A binder at this site on the addiction module toxin RelE from Methanobrevibacter faces a chemically mixed surface, where aliphatic and aromatic side chains lie among lysines, arginines and carboxylates. The problem is to cover nonpolar surface without stripping water from charged groups or backbone that find no new partner.

Target sequence: MKKYKIQIIRKYKNYLDDLKKSNLSLQNQLCDKIKEIQKNPYKSKFKTIKNTDGCRRARSGDYRIIYFVERETIFITKIDLRKNIYKSNSNVKNFNNNIT

Starting nanobody (VHH) sequence: EVQLVESGGGVVQPGGSLRLSCAASGFTISDDNMYWYRQAAGIERELIASITVIGIIDYVDSVKGRFTISRDNSENTMYLQMNSLRAEDTGLYYCAKDNIILLDEPPRGARVTPVWGQGTLVTVSS

The predicted pose of the binder on its target:
């Protein structure tokens, strides 16, 4: 079997390891998305990011996974809350302003 | 020094079971992608099972459902549990790892080169 190899920045490996203990459901969700990336990292839904020398992004719920591919290796460089979450949190915050 | 040492090979009858061990030294086994390969006589090594640095496990179809890869981080050891063994499973079994260090920031142009163990022989015969 031939597969893209996975590498990940230590900070985000540690994050996923910690999630095994604190939020296994989220850990499984993120790893399932990485497995999907591993099967085909060039799917059209995995958008390229301008001016990043070929970085791509994949979405997993409220999270974004940033990676690039080099020599049949997928390098996971960031796992982060999606930027549009602040817009949704702003909507929640407007609702909460009527309470607090 | 980075080393991988396989053990647990032997002679079994068809339908039998073996558990192979891959003892790692010089690195933390959970920090890297780990692999099991096998090699029958006169054939190239075949990748049969893998576990990624983030715990994603895959098998080649011929062993799926019969073999189970696992690791014990407290023993720094990877295992291959082999059940329902067949004559075609006979061969020299190797563990391997990628030689990629977990990075604080990944450099472009990183090289991935394997590190191999010496192998352990599995013979399935009546």
């Amino acid at each position: 079997m031939k597969k893209y190899k996975i590498q990940i920045i230590r900070k985000y490996k540690n994050y996923l390891d910690d999630l095994k203990k604190s939020n296994l459901s989220l850990q499984n969700q993120l790893c399932d998305k990485i497995k999907e990336i591993q099967k085909n990292p060039y799917k059209s839904k995995f958008k390229t990011i301008k001016n990043t020398d070929g970085c791509r992004r994949a979405r997993s719920g409220d999270y974004r996974i940033i990676y690039f591919v080099e020599r049949e290796t997928i390098f996971i460089t960031k796992i982060d809350l999606r930027k549009n979450i602040y817009k949704s949190n702003s909507n929640v915050k407007n609702f909460n302003n009527n309470i607090t | 020094e980075v080393q991988l040492v396989e053990s647990g090979g032997g002679v079994v009858q068809p339908g039998g079971s073996l558990r192979l061990s891959c003892a790692a030294s010089g690195f933390t086994i959970s920090d890297d992608n780990m692999y099991w390969y096998r090699q029958a006589a006169g054939i190239e090594r075949e990748l049969i099972a893998s576990i990624t640095v983030i715990g994603i496990i895959d098998y080649v179809d011929s062993v799926k459902g019969r073999f189970t890869i696992s690791r014990d981080n407290s023993e720094n050891t990877m295992y291959l549990q082999m059940n329902s063994l067949r004559a075609e499973d006979t061969g020299l079994y190797y563990c391997a790892k990628d030689n990629i260090i977990l990075l604080d920031e990944p450099p472009r142009g990183a090289r991935v080169t394997p590190v191999w163990g010496q192998g352990t022989l599995v013979t399935v015969s009546s």

All structures and effects on binding are computed, and are presumably reasonable estimates, but none is measured. Numbering is sequential along each chain and follows no antibody scheme. Substitutions are always in the binder, and each mutant is compared with its parent, the best design up to that point.

Gly109→Lys alters a CDR3 residue whose backbone hydrogen-bonds to target Glu70. For the binder carrying it, predicted association is disfavored relative to the parent, and glycine stays. The mutant cannot be placed reliably on the target. Although lysine could in principle pair with a glutamate, the loop may need the small size or backbone freedom of glycine.

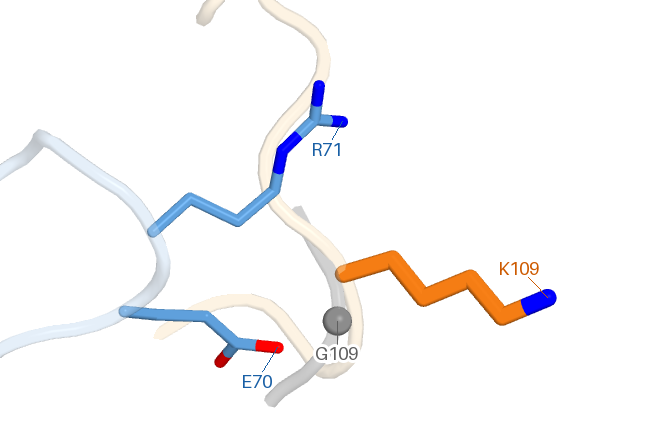
Gly109→Lys beside target Glu70 and Arg71, with the old residue in gray, the new one in orange and target residues in blue. In every panel, a dashed line is a polar contact in that particular model; only those that persist from model to model count as bonds in the text.

Ile54→Val shortens a CDR2 side chain that rests against target Ile6, Ile8, Leu16 and Ile34. Under this substitution the interface is predicted to become stronger, and the mutant becomes the parent. Valine keeps these contacts except that with Ile6, while binder Asp58 loses its packing against target Met1. The smaller side chain may fit the hydrophobic patch more easily, but the contacts alone do not explain the gain.

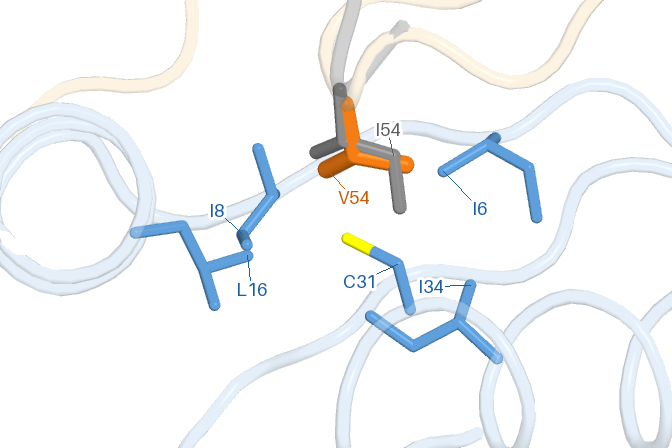
Ile54→Val with target Ile6, Ile8, Leu16, Cys31 and Ile34.

Arg108→Ile replaces a CDR3 arginine that hydrogen-bonds to the backbone of target Thr52 and Asp53, lies against target Asp53 and Phe68, and forms a salt bridge with that aspartate. This variant is expected to bind far less tightly than the parent and is set aside. No dependable binding geometry emerges, plausibly because isoleucine supplies neither the charge nor the hydrogen-bond donors of a guanidinium group.

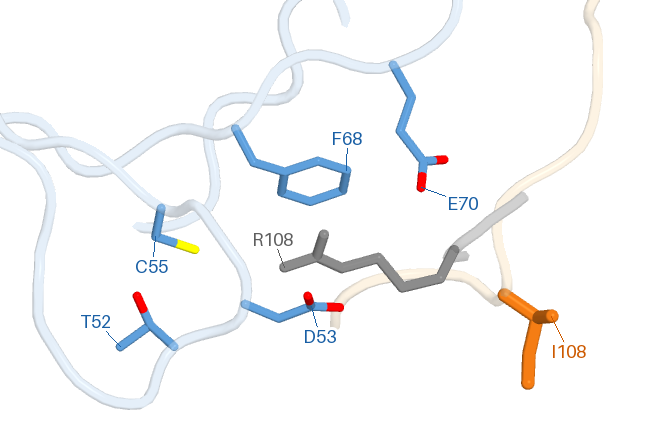
Arg108→Ile laid onto the parent's pose, with target Thr52, Asp53, Phe68 and Glu70.

Ile56→Glu puts a carboxylate where CDR2 contacts target Ile34 and Lys35. The variant is dropped, as its computed binding is far worse. Its position on the target is uncertain. Isoleucine probably covers nonpolar surface on this helix, including the lysine's methylene chain, and a possible ion pair may not repay the cost of desolvating glutamate there.

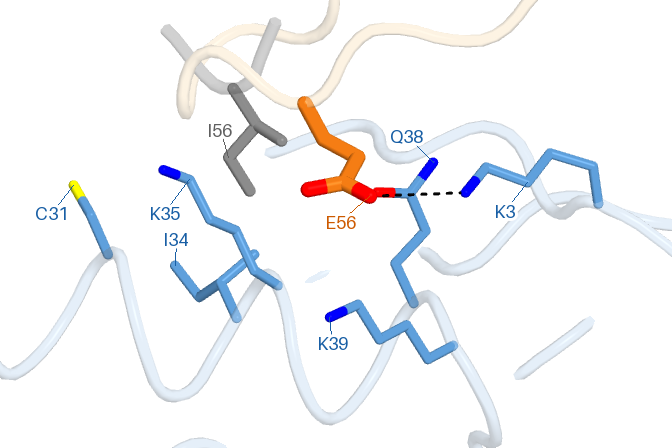
Ile56→Glu with nearby target residues, including Ile34, Lys35 and Gln38.

Arg108→Pro exchanges the arginine that engages target Thr52, Asp53 and Phe68 for a rigid ring. The mutant is predicted to bind much less avidly than the parent, which is retained. The modelled complex is too uncertain to assign contacts. Loss of the arginine's polar bonds is again a likely cause, and proline may also distort the loop.

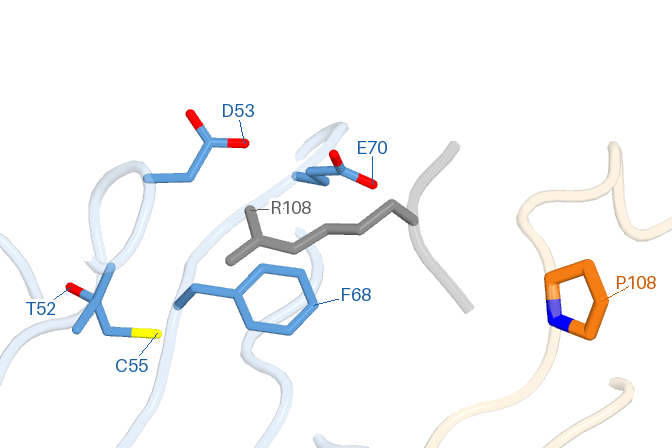
Arg108→Pro laid onto the parent's pose, with target Thr52, Asp53, Phe68 and Glu70.

Asn33→Phe changes a CDR1 residue whose side chain hydrogen-bonds to the backbone of target Ile6. Predicted binding suffers severely, so asparagine remains. No well-defined complex is obtained. A phenyl ring cannot satisfy the backbone of a strand as an amide can, and it may be too bulky for the space.

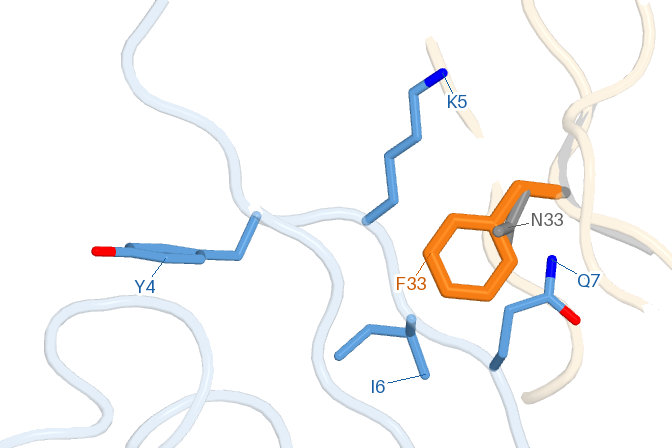
Asn33→Phe laid onto the parent's pose, with target Tyr4, Lys5, Ile6 and Gln7.

Asp58→Thr removes a charge from a CDR2 position that only grazes target Met1, Lys35 and Gln38. For this binder, computed association is on par with the parent, and the substitution is not carried forward. Threonine settles against target Lys3, apparently trading one marginal interaction for another.

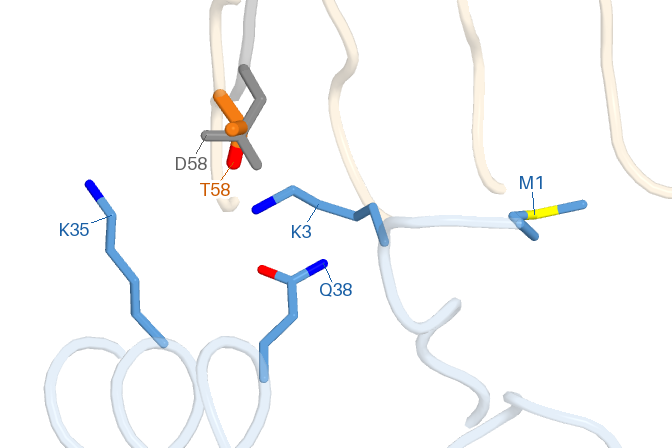
Asp58→Thr with target Met1, Lys3, Lys35 and Gln38.

Tyr35→Gly deletes a CDR1 side chain that makes only glancing contact with target Lys5. Under this change the modelled interface becomes much weaker, and tyrosine is kept. The mutant has no trustworthy placement. So slight a contact does not account for the loss; the ring may instead support the binder's own loops, which glycine could not do.

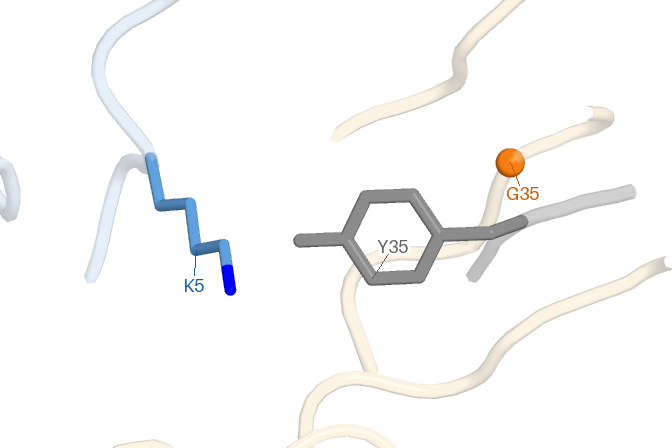
Tyr35→Gly with target Lys5.

Gly55→Asp + Pro106→Ile + Ala110→Ile changes CDR2 and CDR3 together. In the parent, Gly55 has no consistent target contact, Pro106 lies against target Ile9, Phe68 and Thr77, and Ala110 brushes target Glu70 and Arg71. The variant is expected to bind far more tightly, and all three substitutions pass into the new parent.

Binder Asp55 forms a salt bridge with target Lys20, although it also approaches the like-charged target Asp17. Binder Ile106 covers target Ile9, Phe68 and Phe75, and binder Ile110 joins it on Phe75. Elsewhere, the backbone of binder Val53 gains a hydrogen bond to target Lys13, while binder Arg108 and Val112 gain packing against target Glu70 and Thr73, respectively. Fuller burial of the aromatic patch and the new ion pair are both plausible contributors, but the gain cannot be assigned to any single substitution.

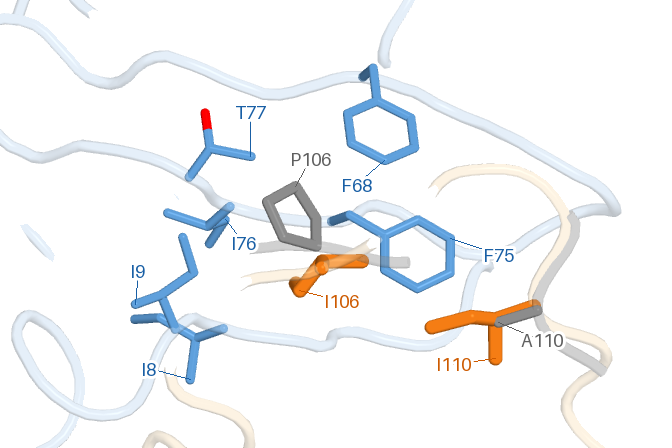
Pro106→Ile + Ala110→Ile with target residues including Ile9, Phe68, Phe75 and Thr77.

Asp31→Glu + Ile100→Val + Arg108→Ser spans CDR1 and CDR3. Binder Asp31 lightly touches target Lys13, and binder Ile100 rests on target Gln7. Binder Arg108 now pairs with target Glu70 in addition to its earlier contacts. This variant is discarded, with far worse predicted binding. Its contacts cannot be read with confidence. The other mutants at position 108 make loss of arginine the leading suspect, although the two conservative substitutions are not cleared.

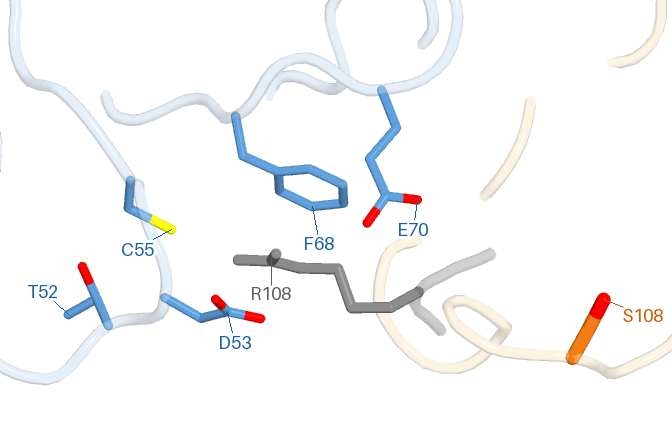
Arg108→Ser laid onto the parent's pose, with target Thr52, Asp53, Phe68 and Glu70.

Arg108→Asn places a neutral amide where the arginine bridges target Asp53 and Glu70, bonds to the target backbone and contacts target Phe68. The mutant is expected to bind far less avidly than the parent and is not retained. Once more, no reliable arrangement is found. Polarity alone seems insufficient, since asparagine can donate hydrogen bonds but lacks the reach and charge of arginine.

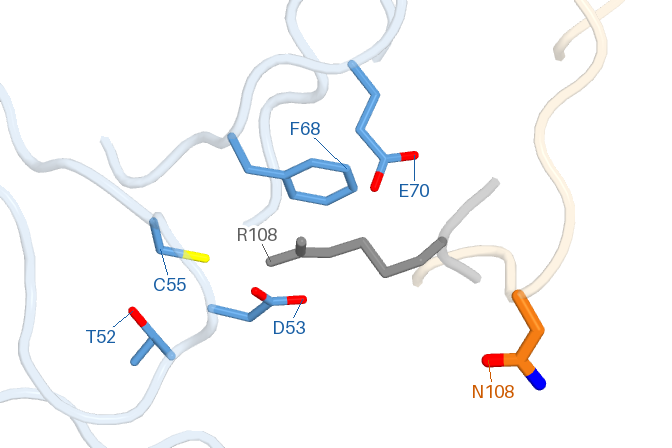
Arg108→Asn laid onto the parent's pose, with target Thr52, Asp53, Phe68 and Glu70.

Asp104→Arg reverses the charge of a CDR3 residue that forms a salt bridge with target Arg10. Computed binding is essentially unaffected, and the parent stands. The new arginine merely skims target Ile9, and binder Leu102 loses its backbone hydrogen bond to target Arg10. The original ion pair may contribute little net energy, as is common where water competes for both charges.

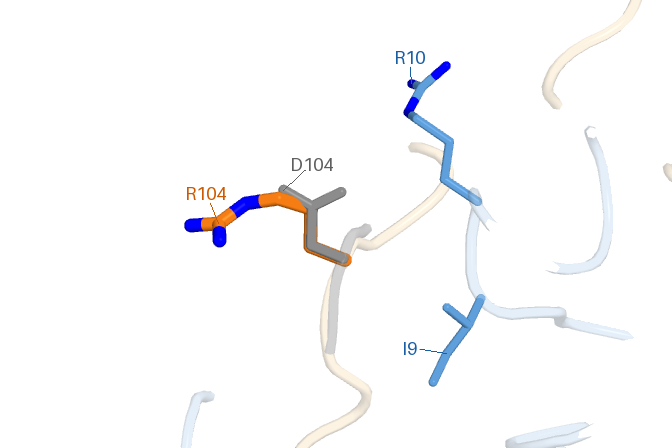
Asp104→Arg with target Ile9 and Arg10.

Ile101→Gly removes a CDR3 side chain with no persistent target contact. For the binder carrying it, predicted association is favored, making this mutant the parent. Glycine makes only faint contact with target Gln7, and the backbone hydrogen bond from binder Val53 to target Lys13 disappears. These contacts do not explain the improvement, though glycine might relieve strain in the loop.

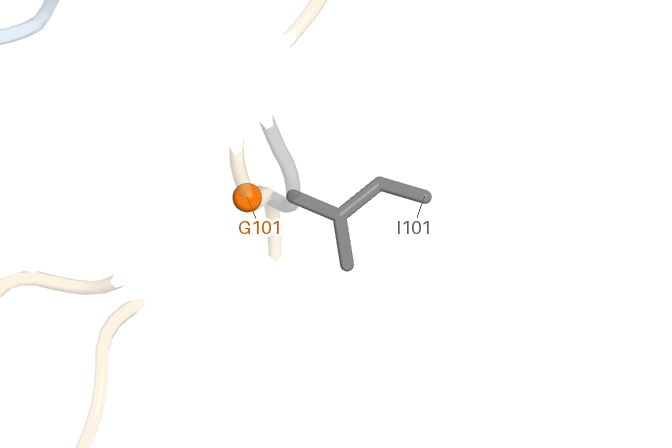
Ile101→Gly, with no target residue close enough to be drawn.

Ser30→Tyr enlarges a CDR1 residue whose backbone hydrogen-bonds to target Lys13. Under this substitution the modelled interface becomes neither appreciably stronger nor weaker, so serine stays. Tyrosine preserves the bond, binder Val53 regains its own to target Lys13, and binder Asp58 packs against target Lys3. An interaction made through the main chain presumably depends little on the side chain.

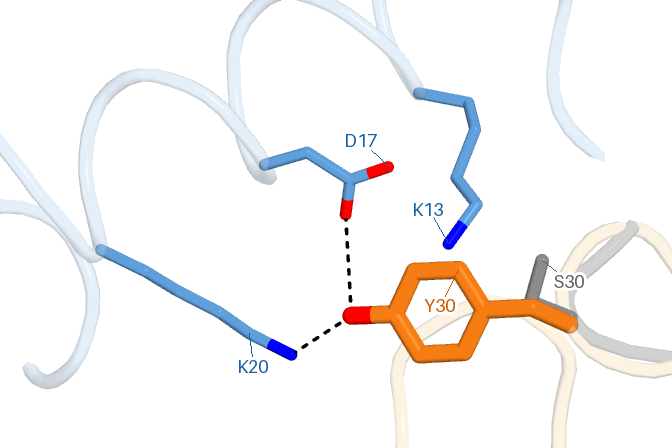
Ser30→Tyr with target Lys13, Asp17 and Lys20.

Asp98→Phe replaces a CDR3 aspartate that lies against target Lys5, forms a salt bridge with it and hydrogen-bonds to target Gln7. The variant is predicted to bind far less tightly than the parent and is rejected. Phenylalanine still touches the lysine but makes neither polar bond. Contacts also shift along the loop: binder Ile100 and Gly101 gain backbone hydrogen bonds to target Gln7 and Ile8, whereas binder Leu102 loses its bond to target Arg10 and binder Ile106 leaves target Ile9. The new contacts apparently cannot make up for the missing carboxylate.

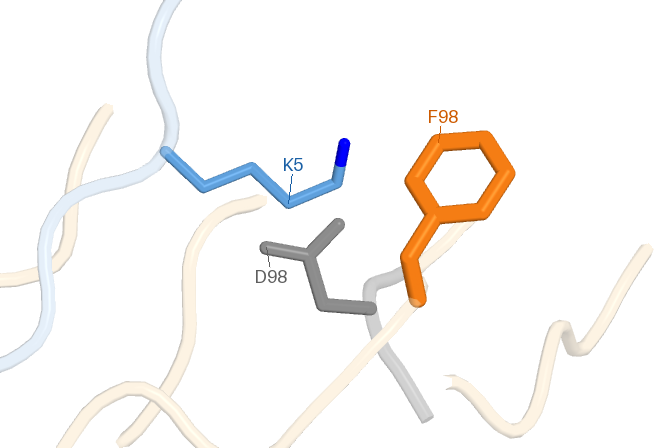
Asp98→Phe with target Lys5, the parent laid onto the mutant's pose.

Ile106→Thr puts a smaller, hydroxyl-bearing side chain where CDR3 covers target Ile9, Phe68 and Phe75. This variant is dropped, its predicted binding being far worse. Threonine retains only the Phe68 contact, and binder Leu102 loses its backbone hydrogen bond to target Arg10. Because both residues are β-branched, the result suggests that nonpolar bulk is what matters here.

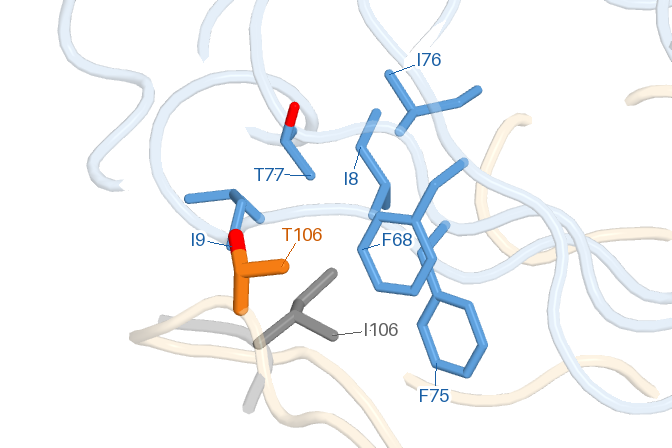
Ile106→Thr with target residues including Ile9, Phe68 and Phe75.

The best design of the series carries Ile54→Val + Gly55→Asp + Ile101→Gly + Pro106→Ile + Ala110→Ile. It is predicted to bind far better than the starting nanobody, and its interface is modelled with confidence.

Final sequence: EVQLVESGGGVVQPGGSLRLSCAASGFTISDDNMYWYRQAAGIERELIASITVVDIIDYVDSVKGRFTISRDNSENTMYLQMNSLRAEDTGLYYCAKDNIGLLDEIPRGIRVTPVWGQGTLVTVSS

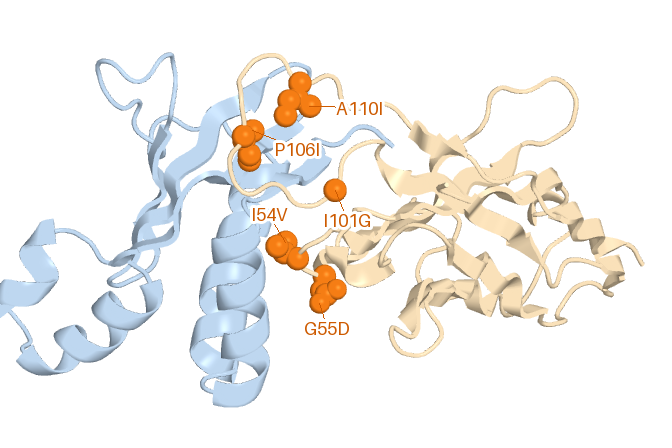
The whole final complex, with the target in pale blue, the binder in pale orange and side chains that differ from the start as orange spheres.

The predictions favor a binder that combines specific polar anchors with aliphatic cover of two hydrophobic patches. The anchors are arginine at binder position 108, reaching target Asp53, Glu70 and nearby backbone; aspartate at 98, facing target Lys5 and Gln7; and asparagine at 33, bonded to the backbone of target Ile6. The target patch of Ile9, Phe68 and Phe75 favors isoleucine at binder position 106, while target Ile8, Leu16 and Ile34 are suited by valine at 54 and isoleucine at 56. Binder Asp55 and Ile110 are supported only as part of a combination. Glycine is preferred at binder positions 101 and 109, and tyrosine at 35, perhaps for conformational reasons, whereas positions 30, 58 and 104 tolerate the substitutions examined. The predictions argue against replacing binder Arg108, putting phenylalanine at 33 or 98, stripping the side chain from 35, adding lysine at 109, or bringing polar groups into the nonpolar contacts at 56 and 106.